The target is an endonuclease domain-containing protein from Maricaulis sp.

Target sequence: MSNSSVRLSDPSSARDSRPRRYQDARIALWKRICARQLGGYDFRPDAVIAGHTVDFACETAHLAIDIHSGDTAEAAVFDEARIADIEASGYLVLHIWQNDILHEPDKLMPMIARALTWRGSDPDADGRAPG

Starting nanobody, numbered sequentially along the chain: QVKLEESGGGSVQAGGSLRLSCAASGHTFSIFAMGWFRQVPGKEREGVARIRTIGGSTWYADSVRDRFTISQDNAKNTVYLQMNSLKLEDTAIYYCTLMLGSRGAGIADVLVWGQGTQVTVSS

Folding the sequences together gives this model.
């Protein structure tokens, strides 16, 4: 059955239904990071950081993940004030386009793991430049 | 595997302009940014500018803000650095970079380096 309930779940606007590809990407990424299966790191969905909800976060590595929707990566819209707030809390925000998750997940996962390892092993992993 | 190839370097008189280009071969994943570092001989490489591959948000070092503009053409996997009002102190080897995309341009965030292209500003 088409998942028409996704389009009915948001009361705020006719365009607020999350696109099917975005929801599929969230599910697909979660299946690969849940239960500490990516490097033993614990992720939480829908984490709140500095008053902003992110798609996933690892608190111990101070790493947040935002999945961006749209037909192309160029169509993504960044909320720079939101990003600045999250980064001021010491988080690195990975901006992941939904189609990288859907089409290239096996190549994407090592890159996320590398970012986690960098954050987790650095004593000054609060967003400062190394050095 | 991503490879980066710079072009557009050269010599110019102070006050002049140059435009650097960097073509990426291979897939640049959305968790990356592209950018430019520069190196004066005998000094460490320093970040100049970067642009996120998603959304196109930019960051500039204070020394080049308002003189340099970074932009991208994702259909061609290419980034550009427009350098205006060039000064003698802009003389350096300029490196195209692929890096993690959530911060400014720290050297430890660089994942791939280009070969470098010389920019020389003369009076």
């Amino acid at each position: 059955m088409s998942n028409s309930s996704v389009r009915l779940s948001d009361p705020s606007s006719a365009r607020d239904s999350r696109p099917r590809r975005y929801q599929d990407a969230r599910i697909a990424l979660w299946k690969r990071i849940c239960a500490r299966q990516l490097g033993g790191y614990d992720f939480r969905p829908d984490a709140v950081i500095a008053g902003h909800t992110v798609d996933f976060a690892c608190e111990t590595a101070h790493l947040a993940i935002d999945i961006h929707s749209g037909d192309t990566a160029e169509a993504a819209v960044f909320d720079e004030a939101r990003i600045a707030d999250i980064e001021a809390s010491g988080y690195l925000v990975l901006h992941i386009w939904q189609n990288d998750i859907l089409h290239e997940p096996d190549k994407l996962m090592p890159m996320i793991a590398r970012a986690l390892t960098w954050r987790g092993s650095d004593p000054d992993a609060d967003g400062r430049a190394p050095g | 595997q991503v490879k980066l190839e710079e072009s557009g370097g050269g010599s110019v008189q102070a006050g002049g302009s140059l435009r650097l280009s960097c073509a990426a071969s291979g897939h640049t994943f959305s968790i990356f940014a592209m950018g430019w570092f520069r190196q004066v001989p005998g000094k460490e490489r320093e970040g100049v500018a970067r642009i996120r591959t998603i959304g196109g948000s930019t960051w500039y070092a204070d020394s080049v803000r308002d003189r340099f503009t970074i932009s991208q053409d994702n259909a061609k996997n290419t980034v550009y650095l427009q350098m205006n009002s060039l000064k003698l102190e802009d003389t350096a080897i300029y490196y195209c970079t692929l890096m993690l995309g959530s911060r400014g341009a720290g050297i430890a965030d660089v994942l791939v380096w280009g070969q470098g292209t010389q920019v020389t500003v003369s009076s």

All structures here are computed rather than measured, as is every verdict on whether a swap helps, hurts or preserves binding.

## Mutant 1: G55L/L111K

The binder's Gly55, in CDR2, grazes the target's Ala73, Ala76 and Phe78, while Leu111, in CDR3, brushes target Arg114.

The thing to know about G55L/L111K is that it weakens the predicted interaction, so the starting design remains the incumbent. No reliable pose emerges. Leucine may crowd the space around the glycine, or lysine may repel target Arg114.

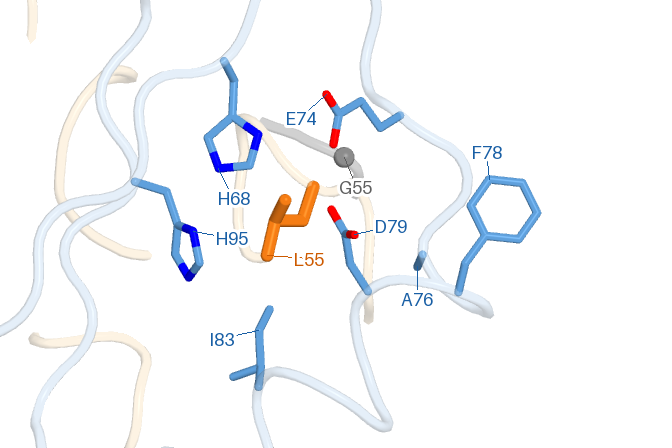
G55L near the target's Ala76 and Phe78, with the old side chain gray, the new one orange and target residues blue. Each close-up shows one of several predicted models, with close polar atoms joined by dashes; some don't hold up in repeat predictions, and the text doesn't count them.

## Mutant 2: I31L/G55K

In CDR1, Ile31 lies against the target's Ile96, Leu108 and Met111 and forms a backbone-to-backbone hydrogen bond with target His95. Binder Gly55 again gains a side chain.

With I31L/G55K, predicted affinity falls sharply, and both swaps are dropped. The binder's placement is uncertain. Leucine's different branching may fit the hydrophobic patch poorly, or position 55 may lack room.

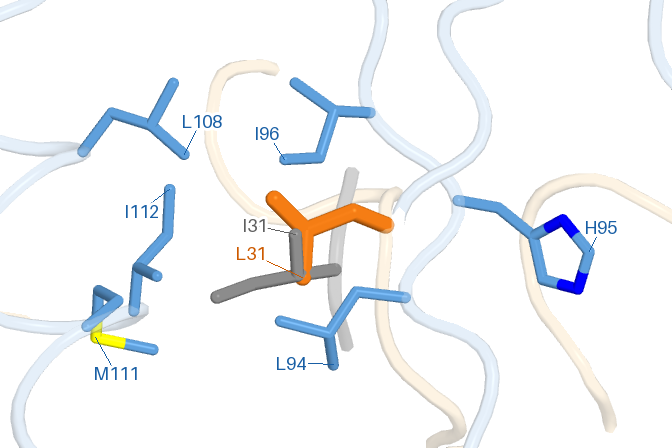
I31L among the target's His95, Ile96, Leu108 and Met111.

## Mutant 3: T28I/G106R

Neither Thr28 in CDR1 nor Gly106 in CDR3 touches the target consistently.

The way I see it, T28I/G106R is a large predicted gain for binding, and it becomes the incumbent. Binder Ile28 still has no steady partner, and Arg106 sits near the target's like-charged Arg119 and Arg128. These contacts do not explain the gain.

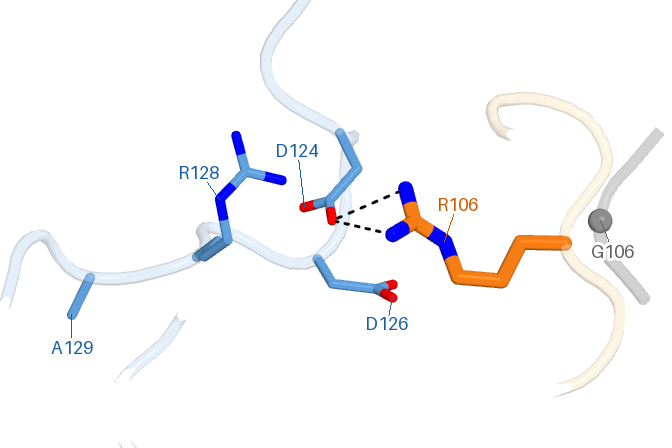
G106R near the target's Asp124, Asp126 and Arg128.

## Mutant 4: S30R/S102G

Ser30 in CDR1 rests on the target's Ile96 and Trp97, hydrogen-bonding to the Trp97 backbone and to Asp100. Ser102 in CDR3 contacts target Leu92 and Val93 and bonds to the latter's backbone.

Predicted affinity after S30R/S102G stands below that of the incumbent, which stays. The pose shifts: Arg30 keeps only packing on target Trp97, and Gly102 barely reaches the surface. Binder Ile28 gains contacts while Phe29 loses some. The serines' hydrogen bonds seem to have gone without adequate replacement.

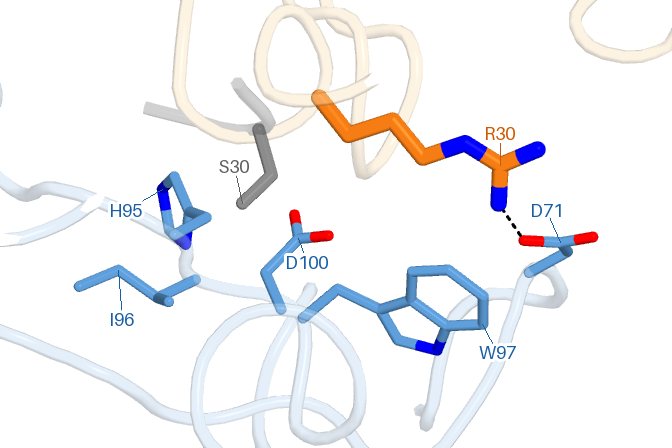
S30R beside the target's Ile96, Trp97 and Asp100.

## Mutant 5: R52D/I54N

In CDR2, Arg52 lies on the target's Phe78 and forms a salt bridge with its Glu80. Ile54 nestles among target His68, Ala73, Ala76, Phe78 and Trp97.

The R52D/I54N mutant is predicted to bind far more weakly than the incumbent and is discarded. It has no trustworthy pose. Both swaps are plausible causes: aspartate would face a like charge, and asparagine brings a polar amide into largely nonpolar surroundings.

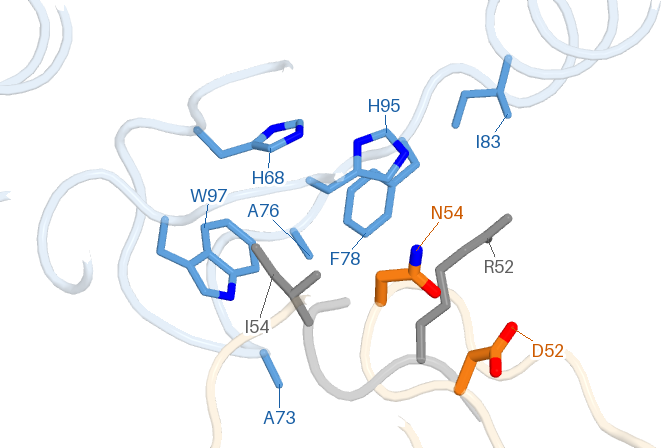
R52D/I54N with the target's His68, Phe78 and Trp97.

## Mutant 6: S30R/S102G/A108P

The binder's hydrogen-bonding Ser30 and Ser102 are replaced again, along with CDR3's Ala108, which has no steady target contact.

For S30R/S102G/A108P, the model expects binding to fall steeply, so the incumbent stays. Pro108 makes a backbone hydrogen bond to target Trp118, but in the shifted pose Arg30 and Gly102 hardly touch anything. Binder Ile31 leaves target Met111, and Arg52 leaves Phe78 while gaining a salt bridge to Glu87. Proline, the only difference from mutant 4, may constrain this version of the loop unfavorably.

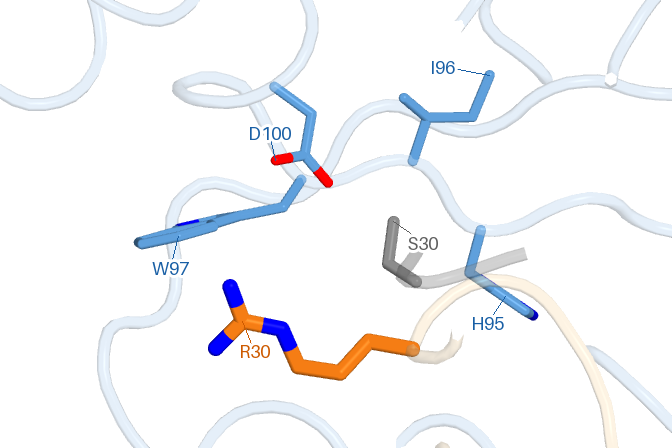
S30R near the target's His95, Trp97 and Asp100.

## Mutant 7: F32M/S102D/L111V

Phe32 in CDR1 leans on target Met111, and Ser102 on the target's Leu92–Val93 strand. The incumbent's Leu111 has no stable partner.

The thing to know about F32M/S102D/L111V is that it greatly weakens the predicted interaction, and nothing is kept. Without a dependable pose, I can only suspect the lost aromatic ring or the acid placed against a hydrophobic strand.

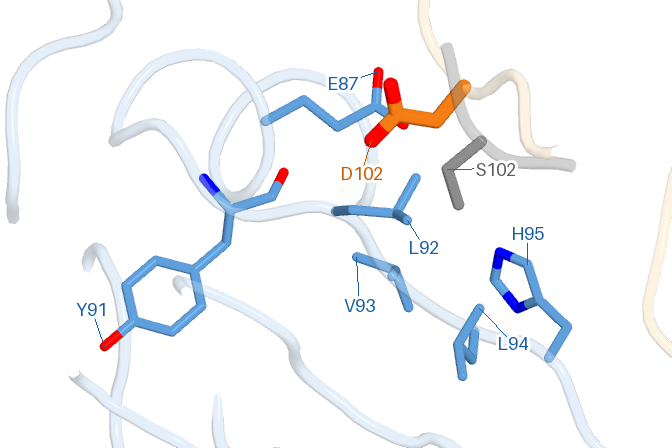
S102D, laid onto the earlier design's pose, beside the target's Glu87, Leu92 and Val93.

## Mutant 8: F29Y/S30E/L111Y

Phe29 in CDR1 spans the target's Asp100, Glu104, Lys107, Leu108 and Met111. Binder Ser30 bonds to that same aspartate, and Leu111 makes no steady contact.

F29Y/S30E/L111Y sends predicted affinity far down, leaving the incumbent in place. The model cannot place this binder with confidence. Glutamate could repel target Asp100, and a hydroxyl at position 29 could be costly to bury.

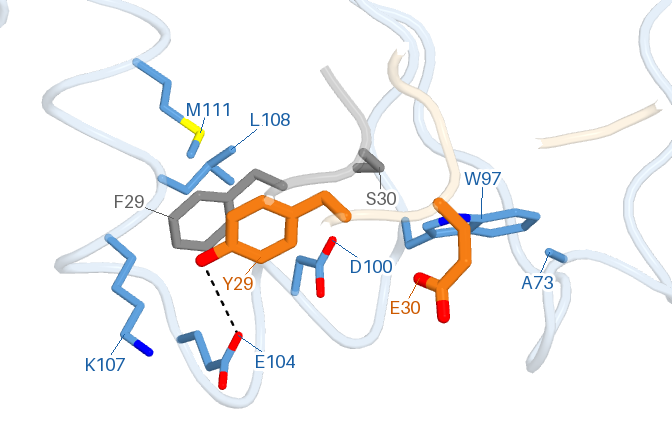
F29Y/S30E with the target's Trp97, Asp100 and Lys107.

## Mutant 9: F29L/R103Y

The binder's broadly packed Phe29 changes together with CDR3's Arg103, which touches target Leu92 near the like-charged Arg119 and Arg128.

As I read the prediction, F29L/R103Y is a non-event for binding, and the incumbent stays. Leu29 retains only target Glu104, Lys107 and Leu108. Tyr103 meets target Ala84, and its backbone bonds to Glu87. Reduced CDR1 packing and relieved repulsion may cancel out.

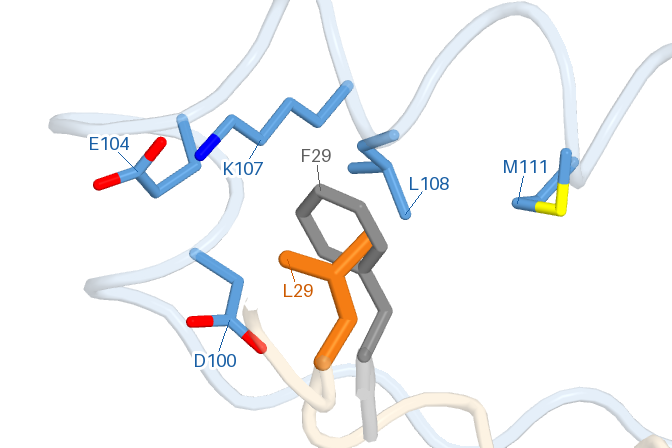
F29L beside the target's Glu104, Lys107 and Leu108.

## Mutant 10: I54T/G55A

Binder Ile54 fills the pocket around target Phe78, and the incumbent's Gly55 shares a backbone-to-backbone hydrogen bond with target Ala73.

Predicted affinity after I54T/G55A stands far below the incumbent's, and the pair is dropped. No clear pose is found. Threonine is smaller and more polar than isoleucine, and even alanine may disturb a backbone shape that glycine allows.

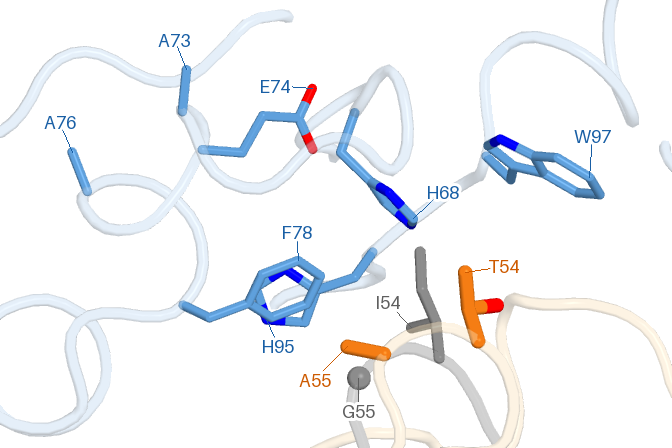
I54T/G55A with the target's Ala73, Ala76 and Phe78.

## Mutant 11: I54F/R103K/R106I

Besides the binder's pocket-filling Ile54, this mutant replaces Arg103, which rests on target Leu92, and Arg106. Both arginines lie near target Arg119 and Arg128.

I54F/R103K/R106I is a weaker predicted binder than the incumbent and is set aside. Phe54 keeps target His68, Ala76 and Trp97 but misses Ala73 and Phe78, suggesting a poorer fit. Lys103 contacts target Glu87, including through a backbone hydrogen bond, while Ile106 finds no steady partner.

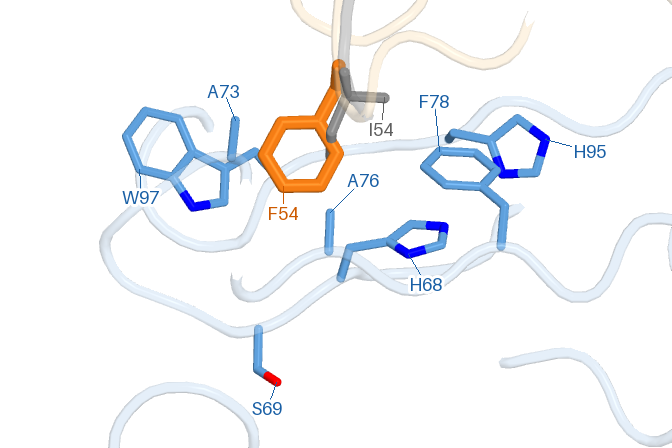
I54F among the target's His68, Ala76, Phe78 and Trp97.

## Mutant 12: S30R/S102G/R103S

Binder Ser30 bonds to target Trp97 and Asp100, Ser102 bonds to target Val93, and Arg103 lies on target Leu92 near positive charges.

For S30R/S102G/R103S, the model expects binding to rise, making this the new incumbent. In a shifted pose, Arg30 packs on target Trp97 and forms a salt bridge with Asp100. Gly102 makes little contact, but Ser103 bonds to target Glu87 through both backbone and side chain.

Only R103S separates this from mutant 4, so it makes the difference in this setting. Tyrosine and lysine also made the backbone bond, so serine's small size and side-chain bond may be what count.

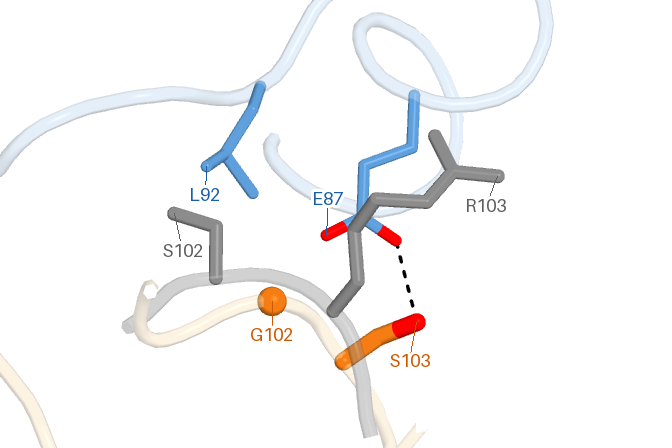
S102G/R103S near the target's Glu87 and Leu92, with the old binder laid onto the new pose.

## Mutant 13: I28T/I107A/A108P

Binder Ile28 now rests on the target's Lys107 and Leu108. In CDR3, Ile107 has no steady contact, and Ala108 skims target Arg119.

The thing to know about I28T/I107A/A108P is that it strengthens the predicted interaction, and it takes over as incumbent. Thr28 and Ala107 make no lasting contacts, and Pro108 only brushes target Trp118, so the contacts offer no explanation. Since proline hurt in mutant 6, any benefit from it probably depends on the surrounding sequence.

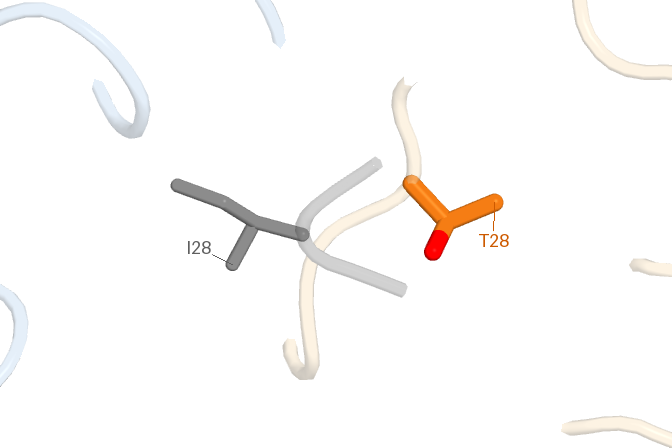
I28T, with the old binder laid onto the new pose and no target residue close enough to draw.

## Mutant 14: F29Y/R30S

Binder Phe29 covers the target patch from Asp100 to Met111, while Arg30 lies on target Trp97 and pairs with Asp100.

With F29Y/R30S, predicted affinity drops sharply, and the incumbent stays. The pose moves, leaving Tyr29 on target Lys107 alone and Ser30 hydrogen-bonded to Asp100. The lost packing and salt bridge could both contribute.

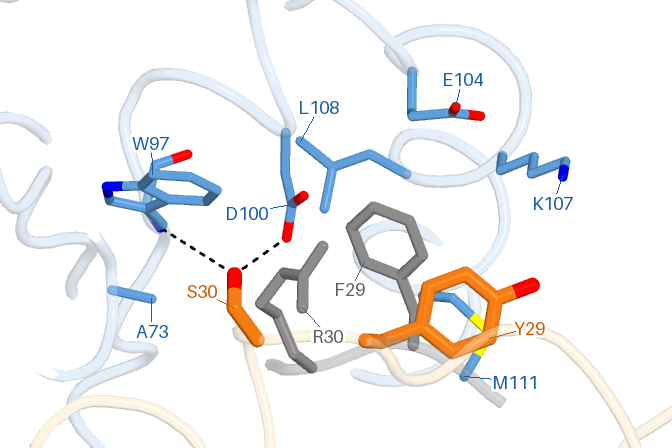
F29Y/R30S beside the target's Trp97, Asp100 and Lys107.

## Mutant 15: H27N/G101R/L111R

His27 in CDR1 contacts target Lys107. In CDR3, Gly101 grazes target Val93 and His95, and Leu111 now lies on target Trp118.

The way I see it, H27N/G101R/L111R is a large predicted loss, and it is not kept. Arg101 and Arg111 form salt bridges with target Asp124 and Asp122, respectively, but Arg101 also approaches target Arg119. As the pose shifts, Asn27 nearly lets go and Ser103 loses its backbone bond to target Glu87. The new contacts apparently fail to compensate.

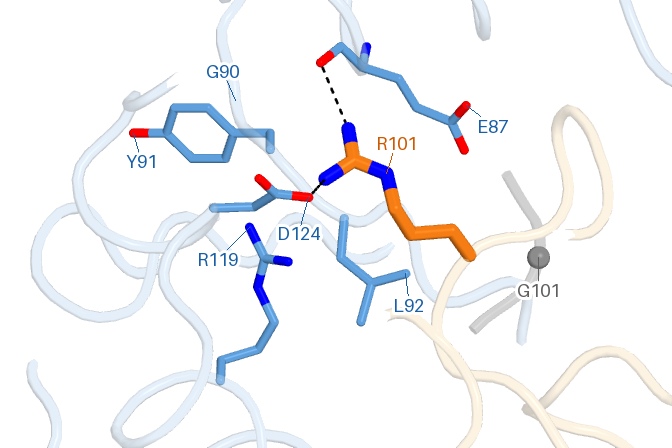
G101R near the target's Arg119 and Asp124, with the old binder laid onto the new pose.

## The resulting design

Mutant 13 is the best overall, with a confidently modelled interface and far better predicted binding than the start. It carries S30R/S102G/R103S/G106R/I107A/A108P, with position 28 back to threonine.

Final sequence: QVKLEESGGGSVQAGGSLRLSCAASGHTFRIFAMGWFRQVPGKEREGVARIRTIGGSTWYADSVRDRFTISQDNAKNTVYLQMNSLKLEDTAIYYCTLMLGGSGARAPDVLVWGQGTQVTVSS

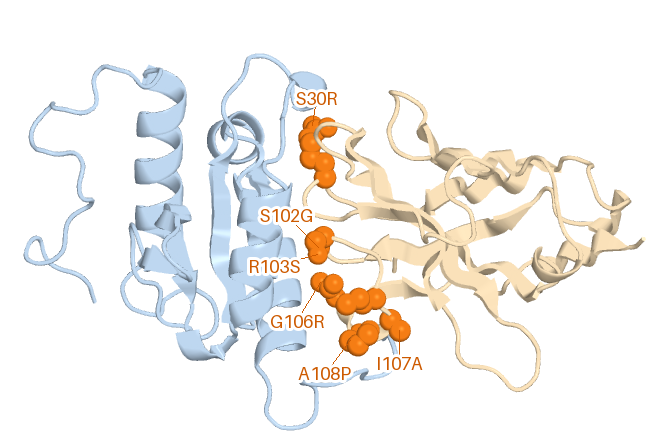
The final complex, with the target pale blue, the binder pale orange and side chains that differ from the start as orange spheres.

The predictions favor a hydrophobic CDR1, with Phe29, Ile31 and Phe32 gathered around target Met111. In CDR2, they favor Arg52 opposite target Glu80, the branched, nonpolar Ile54 against target Phe78, and glycine at 55. In CDR3, nonpolar Leu100 and Leu111 cover target Trp118.

Arg30 opposite target Asp100 is favored when accompanied by Gly102 and a small hydrogen-bonding Ser103 at target Glu87. Arg106, Ala107 and Pro108 come with predicted gains that their contacts do not explain.

The predictions discourage tyrosine at binder position 29, acids at 30, 52 or 102, polar or aromatic residues at 54, any side chain at 55, and positive charges at 101 or 111. These swaps were tested only in combinations, so each warning is an inference.